# Shaping a Minibinder for KhpA

The binder covers a largely helical face of KhpA, an RNA-binding protein from Chloroflexota. Methionine, isoleucine, leucine and tyrosine side chains form a hydrophobic patch there, bordered by charged residues.

Target sequence: MAETSDRNEEDTRDFSDEDGSPVDAMREMIEYIARALASNPDNVSVTDEGDGDHIFLRLSVDDEDKGKVIGRNGRVAQSMRSLLRVAAVKTDTRVSLEID

Starting binder, 94 residues: SALSEEEFERLIEEYLDEAEEKVREYWREVGEADDELLEEIREEARELVRAVREELGENFSDRLLRLIIYIIKSLALEGAANRRYREAFRELVR

Predicted structure:
Amino acid sequence: MAETSDRNEEDTRDFSDEDGSPVDAMREMIEYIARALASNPDNVSVTDEGDGDHIFLRLSVDDEDKGKVIGRNGRVAQSMRSLLRVAAVKTDTRVSLEID
Amino acid sequence: SALSEEEFERLIEEYLDEAEEKVREYWREVGEADDELLEEIREEARELVRAVREELGENFSDRLLRLIIYIIKSLALEGAANRRYREAFRELVR
Repeated sequence: MAETSDRNEEDTRDFSDEDGSPVDAMREMIEYIARALASNPDNVSVTDEGDGDHIFLRLSVDDEDKGKVIGRNGRVAQSMRSLLRVAAVKTDTRVSLEID
Repeated sequence: SALSEEEFERLIEEYLDEAEEKVREYWREVGEADDELLEEIREEARELVRAVREELGENFSDRLLRLIIYIIKSLALEGAANRRYREAFRELVR
């Protein structure tokens, strides 16, 4: 009566492998910062698309929150873009951040 | 709770030092090093956190600072440490 079994295939898979992608970390960073700045954090969303050569992150916020995630003189947006560029440039991967 | 300017600058450096320590610990295990990348990430992280604090003013909190630094630490670890994506991360962040 040895019923040593994997409960199912999902139990043997390590979800941390999928959560550890560079795109996921970049998306989480942008999303968290935008939610901290927004008056309507529940309406903040970040999506990613593209392939291994070009990653597009699209940040969507309410119209009243756009100025907050851009920051004075564009400082927040520029800093987010600079950090994304540093994380990606050594791999010849382009990362773009669009703020809708 | 608002942070004083002195507390803010101290906490930024403390959390970045902690993140660097963990990245270097992993580097020793896998035989990797990229000091230039880590220095660039640290400088950009400082600027980002300062820009966010400027926008939040009195709403900026120690918790937000810690979490922003933790996210940036995770980016550095994934570039140097994440075994599943190690080849891609070396390509991505070197």

The binder lays helices 2 and 3 across this patch and pairs acidic side chains with target Arg75 and Lys90. Each trial mutates the best binder so far, called the reference. All structures and binding effects here come from computation rather than measurement.

## Trial 1

Carrying p.Glu36Arg, p.Glu55Asp and p.Ile68Leu, the binder is predicted to bind worse than the reference. In helix 2, the shorter Asp55 loses glutamate's contact with target Leu37 and its hydrogen bond to the target's Arg72 backbone. In helix 3, Leu68 only grazes target Ile33, while position 36 makes no lasting contact either way. Lost reach and looser packing may both contribute.

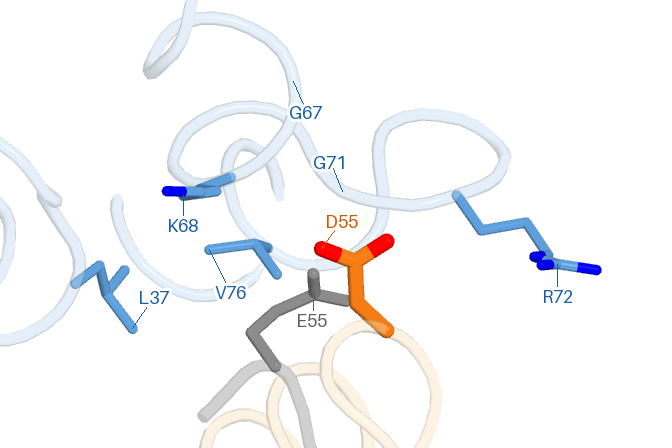
The p.Glu55Asp site, with the old side chain gray, the new one orange, and target residues including Leu37, Gly71 and Arg72 blue. Only one of the repeated predictions is pictured each time, with dashes for its possible hydrogen bonds; only those that persist from model to model count as bonds in the text.

## Trial 2

All told, the p.Ile68Trp and p.Arg84Tyr variant is expected to bind more weakly. Trp68 still meets target Ile33, but the binder shifts, perhaps to accommodate the bulky ring. Position 84, in helix 4, has no steady target partner before or after.

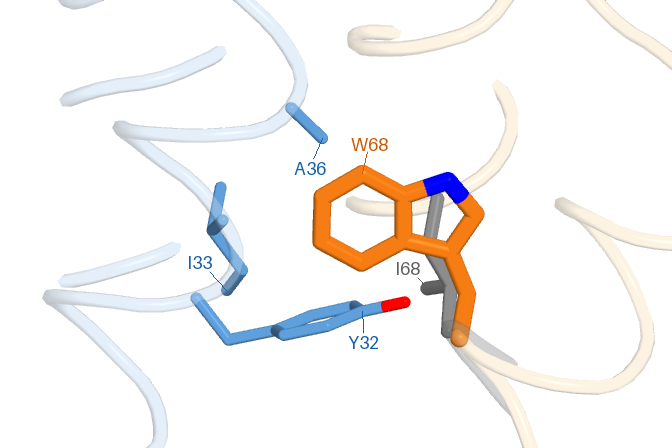
Mutation p.Ile68Trp beside target Tyr32, Ile33 and Ala36, with the old binder superposed on the new pose.

## Trial 3

With p.Ala51Lys and p.Ile71Val, the modelled binder holds the target far less firmly. In the reference, Ala51 of helix 2 fits against target Arg75 and Val76, and Ile71 of helix 3 against target Met29 and Tyr32. The variant cannot be placed reliably, but a long, positive lysine could both crowd and repel that arginine.

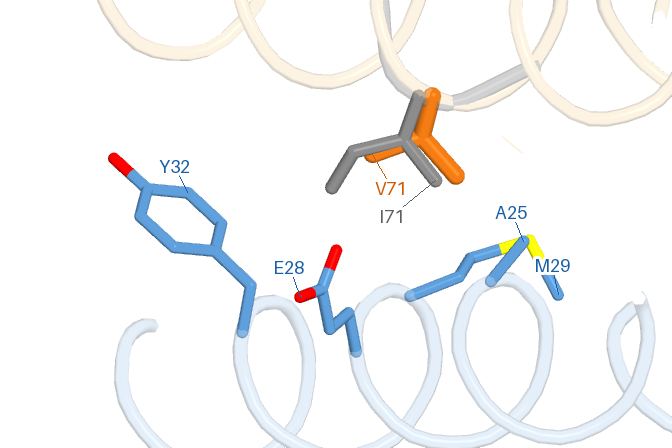
Mutation p.Ile71Val near target Met29 and Tyr32, with the variant superposed on the earlier pose.

## Trial 4

Carrying p.Ile72Trp, p.Arg84Asn and p.Leu92Trp, the binder is predicted to bind far worse. Position 72 in helix 3 loses target Leu83, the binder moves, and its Asp34 loses a salt bridge to target Lys90. Trp92 in helix 4 finds target Val89, while Asn84 remains unengaged. Tryptophan may be too large for the space Ile72 fills.

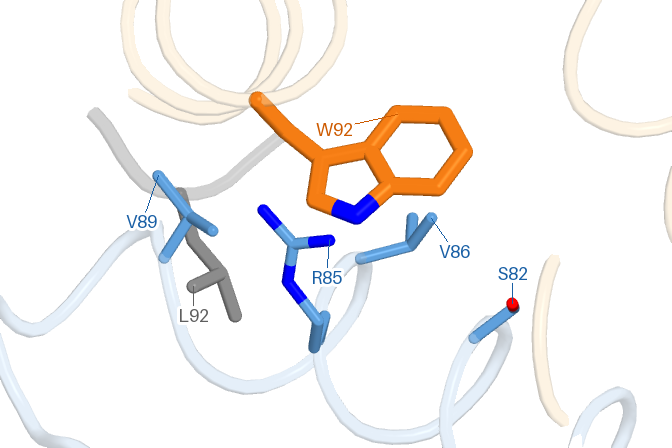
Mutation p.Leu92Trp near target Val86 and Val89, with the old binder superposed on the new pose.

## Trial 5

All told, the p.Leu56Lys and p.Leu67Ala variant is computed to bind more strongly, and it becomes the reference. In helix 2, Lys56 preserves leucine's packing against target Leu37 and adds a hydrogen bond to the target's Ala36 backbone. Lysine suits both jobs, having a hydrocarbon stem and a donor at its tip. In helix 3, the smaller Ala67 still touches target Tyr32 as the binder resettles. Either mutation could supply the gain.

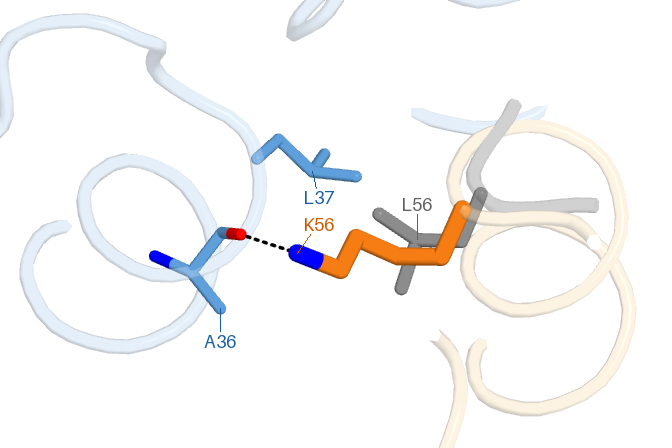
Mutation p.Leu56Lys beside target Ala36 and Leu37.

## Trial 6

With p.Glu47Trp, p.Lys56Arg and p.Glu78Leu, the binder is expected to hold the target far less firmly. Trp47 in helix 2 gives up a salt bridge to target Arg75 and merely brushes target Ser79. Loop residue 78 trades target Ser21 and Ala25, including a hydrogen bond to the serine, for target Pro22 and Ala87. Arg56 keeps lysine's contacts, so the lost polar pairings are likelier causes.

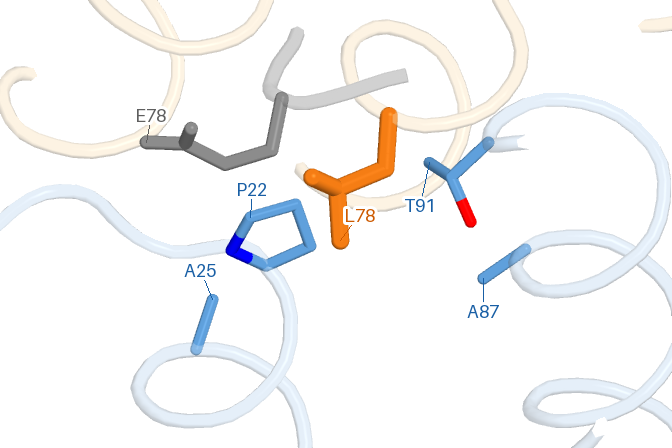
Mutation p.Glu78Leu near target Pro22, Ala25 and Ala87, with the old binder superposed on the new pose.

## Trial 7

Carrying p.Tyr70Leu and p.Val93Ile, the binder is predicted to bind better, and both mutations enter the reference. Neither position, in helices 3 and 4 respectively, steadily contacts the target before or after. Elsewhere, target Lys90 gains packing from binder Trp27, plus a salt bridge and a backbone hydrogen bond from binder Glu32. The effect seems indirect, perhaps arising from packing within the binder.

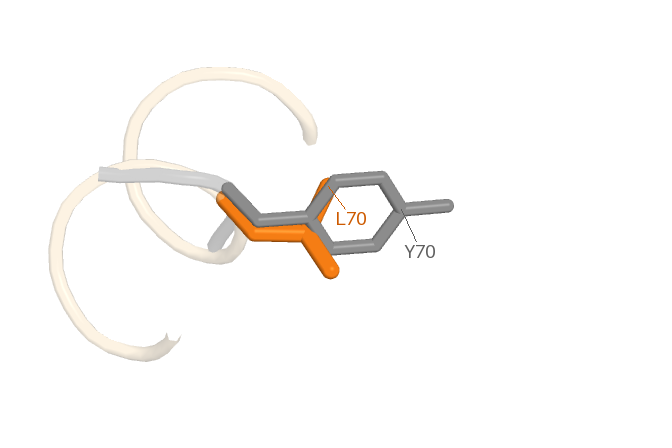
Mutation p.Tyr70Leu, with the old binder superposed on the new pose and no target residue near enough to draw.

## Trial 8

All told, the p.Leu48Ile and p.Glu78Asp variant is computed to bind far more weakly. Ile48 in helix 2 keeps target Ile33 and Ser79 and adds Leu83, while binder residue 78 loses target Ala25. The binder also loses its Trp27 packing and Glu32 hydrogen bond at target Lys90. Isoleucine branches close to the backbone and may sit awkwardly here, though its effect is not isolated.

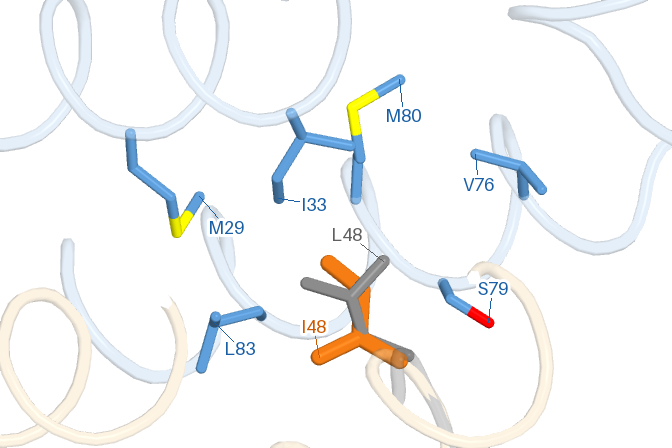
Mutation p.Leu48Ile among target Ile33, Ser79, Met80 and Leu83.

## Trial 9

With p.Ile71Gln, p.Ile72Met and p.Leu75Val, the modelled binder holds the target less firmly. All three lie in helix 3. Gln71 loses target Tyr32, and Val75 no longer reaches target Met26 or Ala87, although Met72 adds target Met29. A more polar, less filled helix face plausibly matches the hydrophobic patch less well.

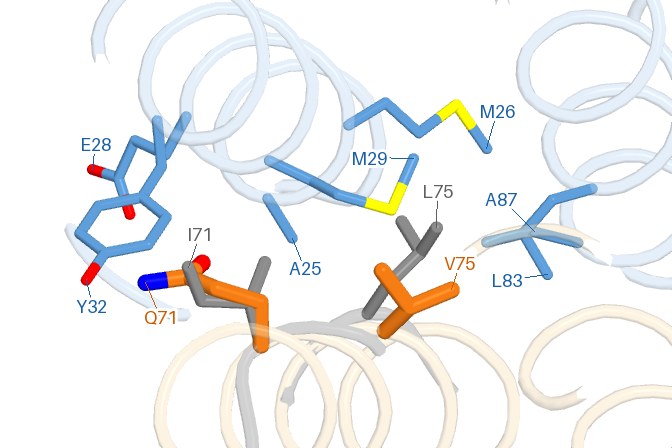
Mutations p.Leu75Val and p.Ile71Gln facing target Met26, Met29, Tyr32 and Ala87.

## Trial 10

Carrying p.Lys56Leu and p.Ile71Lys, the binder is predicted to bind much like the reference, which is retained. Leu56 forfeits the hydrogen bond to target Ala36. Lys71 keeps the packing against target Met29 and Tyr32 and adds a salt bridge to target Glu28. The loss and gain may cancel, or both may be small.

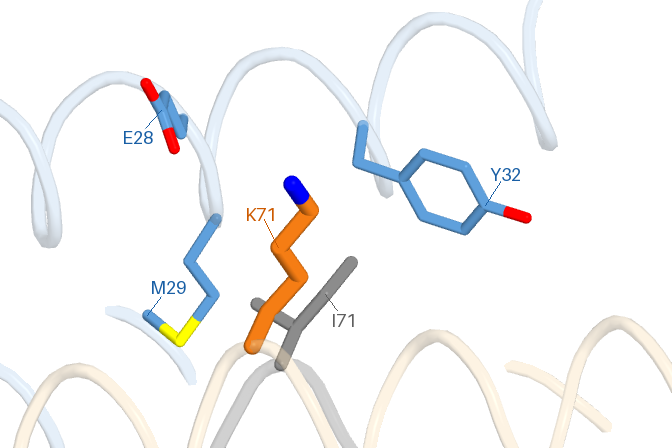
Mutation p.Ile71Lys beside target Glu28, Met29 and Tyr32.

## Trial 11

All told, the p.Glu54Lys and p.Glu55Arg variant is expected to bind far more weakly. In the reference's helix 2, Glu54 pairs with target Arg72 and Arg75, and binder Glu55 hydrogen-bonds to the target's Arg72 backbone. No dependable arrangement emerges for the variant, but reversing both charges probably turns attraction into repulsion.

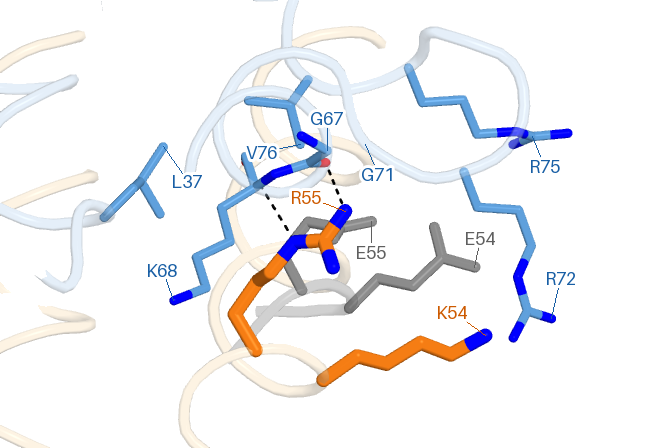
Mutations p.Glu54Lys and p.Glu55Arg near target Gly71, Arg72 and Arg75.

## Trial 12

With p.Arg50Lys and p.Glu78Asn, the modelled binder holds the target about as firmly, and the reference stands. Although the binder shifts, position 50 in helix 2 still only skims target Arg75, and Asn78 keeps the contact with target Ala25. A negative charge at position 78 appears dispensable in this setting.

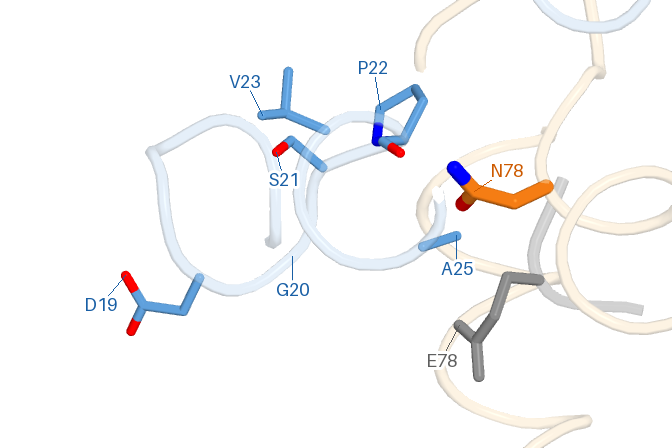
Mutation p.Glu78Asn near target Ser21, Pro22 and Ala25.

## Trial 13

Carrying p.Leu75Phe and p.Glu78Phe, the binder is predicted to bind far worse. Both rings keep the earlier contacts, with Phe75 adding target Leu84 and Phe78 adding target Pro22. Yet the binder moves, and its Trp27 and Glu32 release target Lys90. Extra local packing seems to come at the expense of the wider fit.

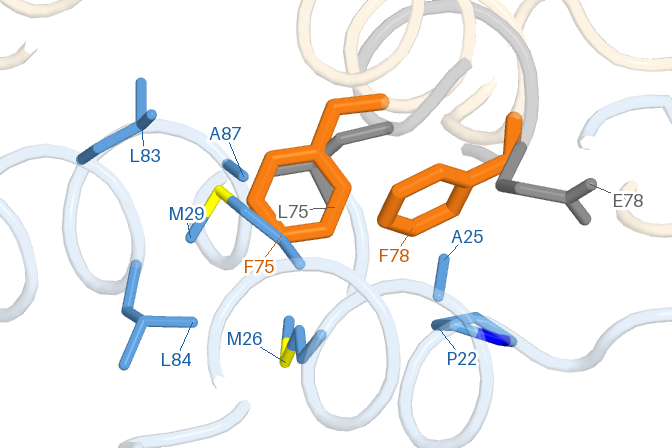
Mutations p.Leu75Phe and p.Glu78Phe near target Pro22, Ala25 and Leu84, with the old binder superposed on the new pose.

## Trial 14

All told, the p.Asp34Arg and p.Leu64Val variant is computed to bind far more weakly. In the reference, loop residue Asp34 lightly touches target Lys90, and Leu64 in helix 3 rests on target Tyr32. Arginine might repel the lysine and valine might fall short of the ring, but the variant's placement is too uncertain to tell.

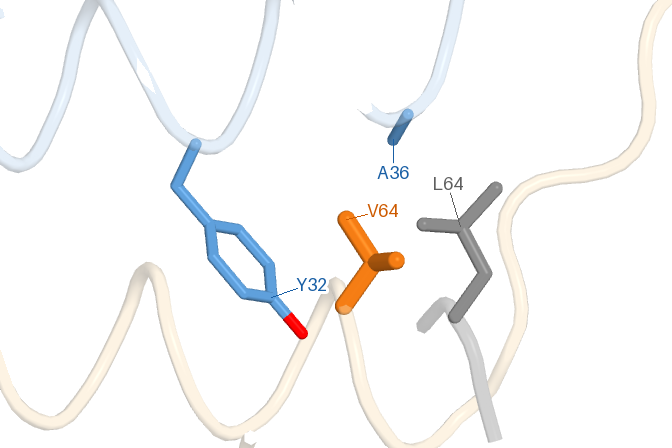
Mutation p.Leu64Val beside target Tyr32 and Ala36.

## Trial 15

With p.Leu48Tyr and p.Phe89Leu, the binder is expected to hold the target far less firmly. The reference's Leu48 nestles against target Ile33 and Ser79, whereas its Phe89, in helix 4, has no steady target contact. The variant yields no trustworthy complex. A large ring with a polar hydroxyl may not fit at position 48.

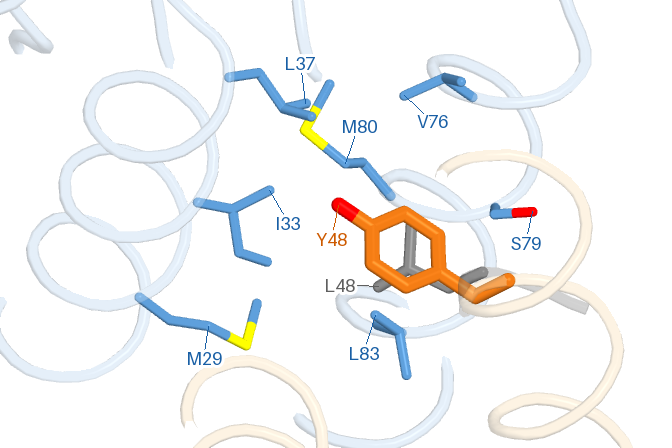
Mutation p.Leu48Tyr among target Ile33, Ser79, Met80 and Leu83.

## Trial 16

Carrying p.Leu75Phe and p.Glu78Tyr, the binder is predicted to bind far worse. Phe75 retains leucine's partners, while Tyr78 leaves target Ala25 for target Phe15. As in trial 13, the binder shifts and its Trp27 and Glu32 lose target Lys90. The shared Phe75 is suspect, but both variants also place a ring at position 78.

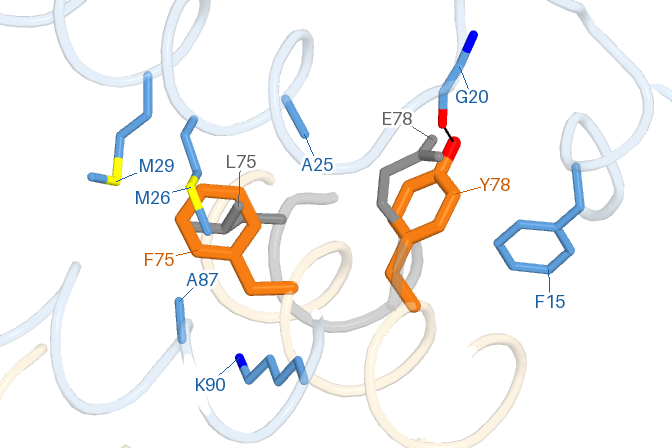
Mutations p.Leu75Phe and p.Glu78Tyr near target Phe15, Ala25, Met29 and Lys90.

## Trial 17

All told, the p.Glu78Asp, p.Arg84Glu and p.Leu92Glu variant is computed to bind more strongly, and it becomes the reference. Asp78 leaves target Ala25 to form a salt bridge with target Lys90, which binder Trp27 and Glu32 release. In the shifted complex, binder Leu48, Val52 and Leu64 gain target Met80, Leu37 and Ala36, respectively. Positions 84 and 92 still lack steady target contacts.

The same p.Glu78Asp accompanies a large predicted loss in trial 8. This suggests that p.Leu48Ile does the damage there, or that aspartate helps only alongside the helix 4 changes.

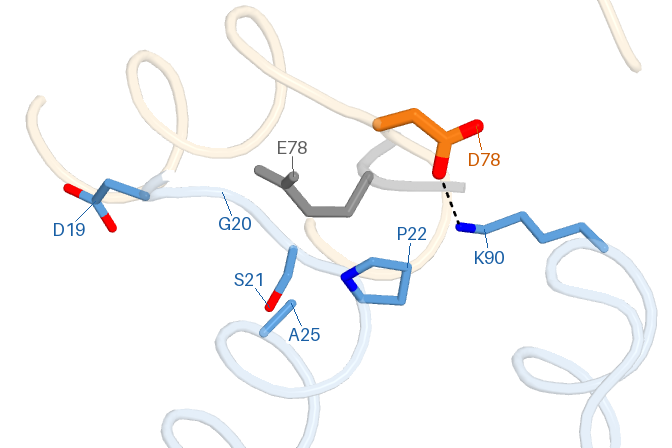
Mutation p.Glu78Asp near target Ala25 and Lys90.

## Trial 18

With p.Ile68Met and p.Arg86His, the modelled binder holds the target less firmly. Arg86 in helix 4 forms salt bridges with target Asp19 and Glu28, whereas the shorter, mostly neutral histidine only packs against and hydrogen-bonds to the latter. Met68 keeps target Ile33 but loses target Tyr32. Both losses may matter.

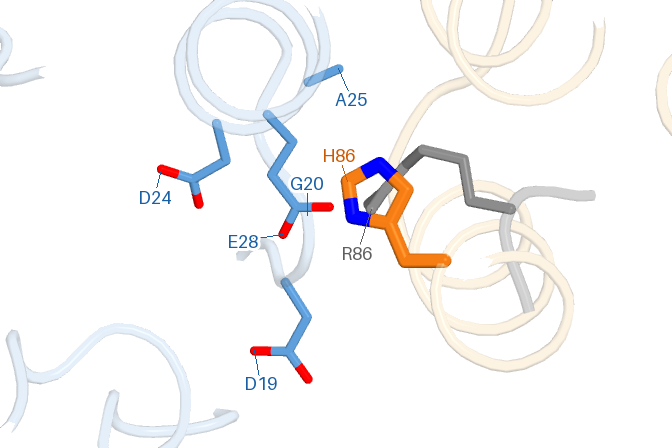
Mutation p.Arg86His near target Asp19, Asp24 and Glu28.

## Trial 19

Carrying p.Ile71Val and p.Phe89Ile, the binder is predicted to bind much like the reference, which is retained. Val71 keeps target Met29 and exchanges target Glu28 for Tyr32, the ring that binder residue 89 now lets go. This tolerance points toward p.Ala51Lys as the problem in trial 3, although the surrounding sequence differs.

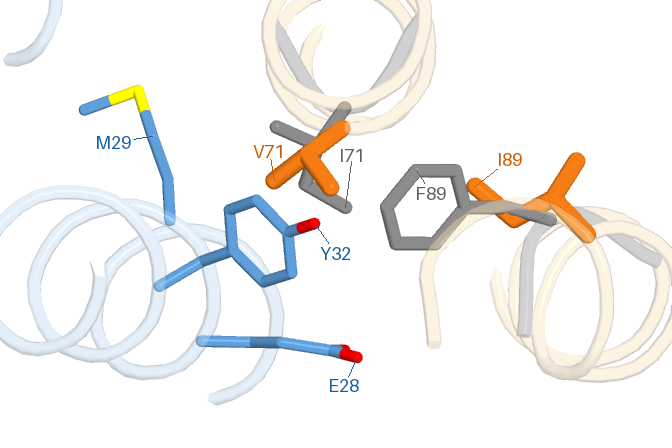
Mutations p.Ile71Val and p.Phe89Ile near target Glu28, Met29 and Tyr32.

## The resulting design

The best design is that of trial 17, with far better predicted binding than the start. It carries p.Leu56Lys, p.Leu67Ala, p.Tyr70Leu, p.Glu78Asp, p.Arg84Glu, p.Leu92Glu and p.Val93Ile.

Final sequence: SALSEEEFERLIEEYLDEAEEKVREYWREVGEADDELLEEIREEARELVRAVREEKGENFSDRLLRAIILIIKSLALDGAANREYREAFREEIR

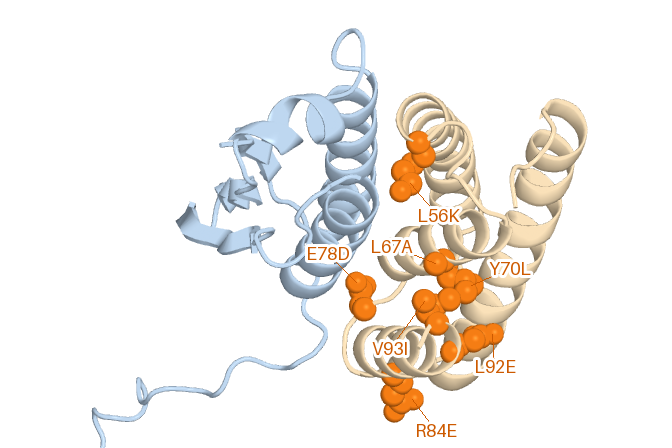
The final complex, with the target pale blue, the binder pale orange, and side chains that differ from the start as orange spheres.

## What KhpA wants from a binder

The predictions favor a core of medium-sized aliphatic side chains: binder Leu48, Ile68, Ile72 and Leu75, covering the patch around target Met29, Tyr32, Ile33 and Leu83. Every variant that alters one of these four fares worse, though always with other mutations present. Binder position 71 is more forgiving, accepting valine or lysine in variants that preserve its packing against target Met29 and Tyr32.

Around that core, the predictions favor complementary charge and sufficient reach. Binder glutamates 47, 54 and 55 meet target Arg72 and Arg75, with a small alanine at binder position 51 between them. Binder Asp78 pairs with target Lys90, and binder Arg86 and Arg90 serve the acidic edge formed by target Asp19 and Glu28. Binder Lys56 offers a hydrogen bond to the backbone of target Ala36.

The changes to avoid, as far as these combined mutations show, are positive charges facing the target's arginines, aromatic rings in the aliphatic core, and large hydrophobic residues at binder position 78. An added contact is favored only when the rest of the interface still fits.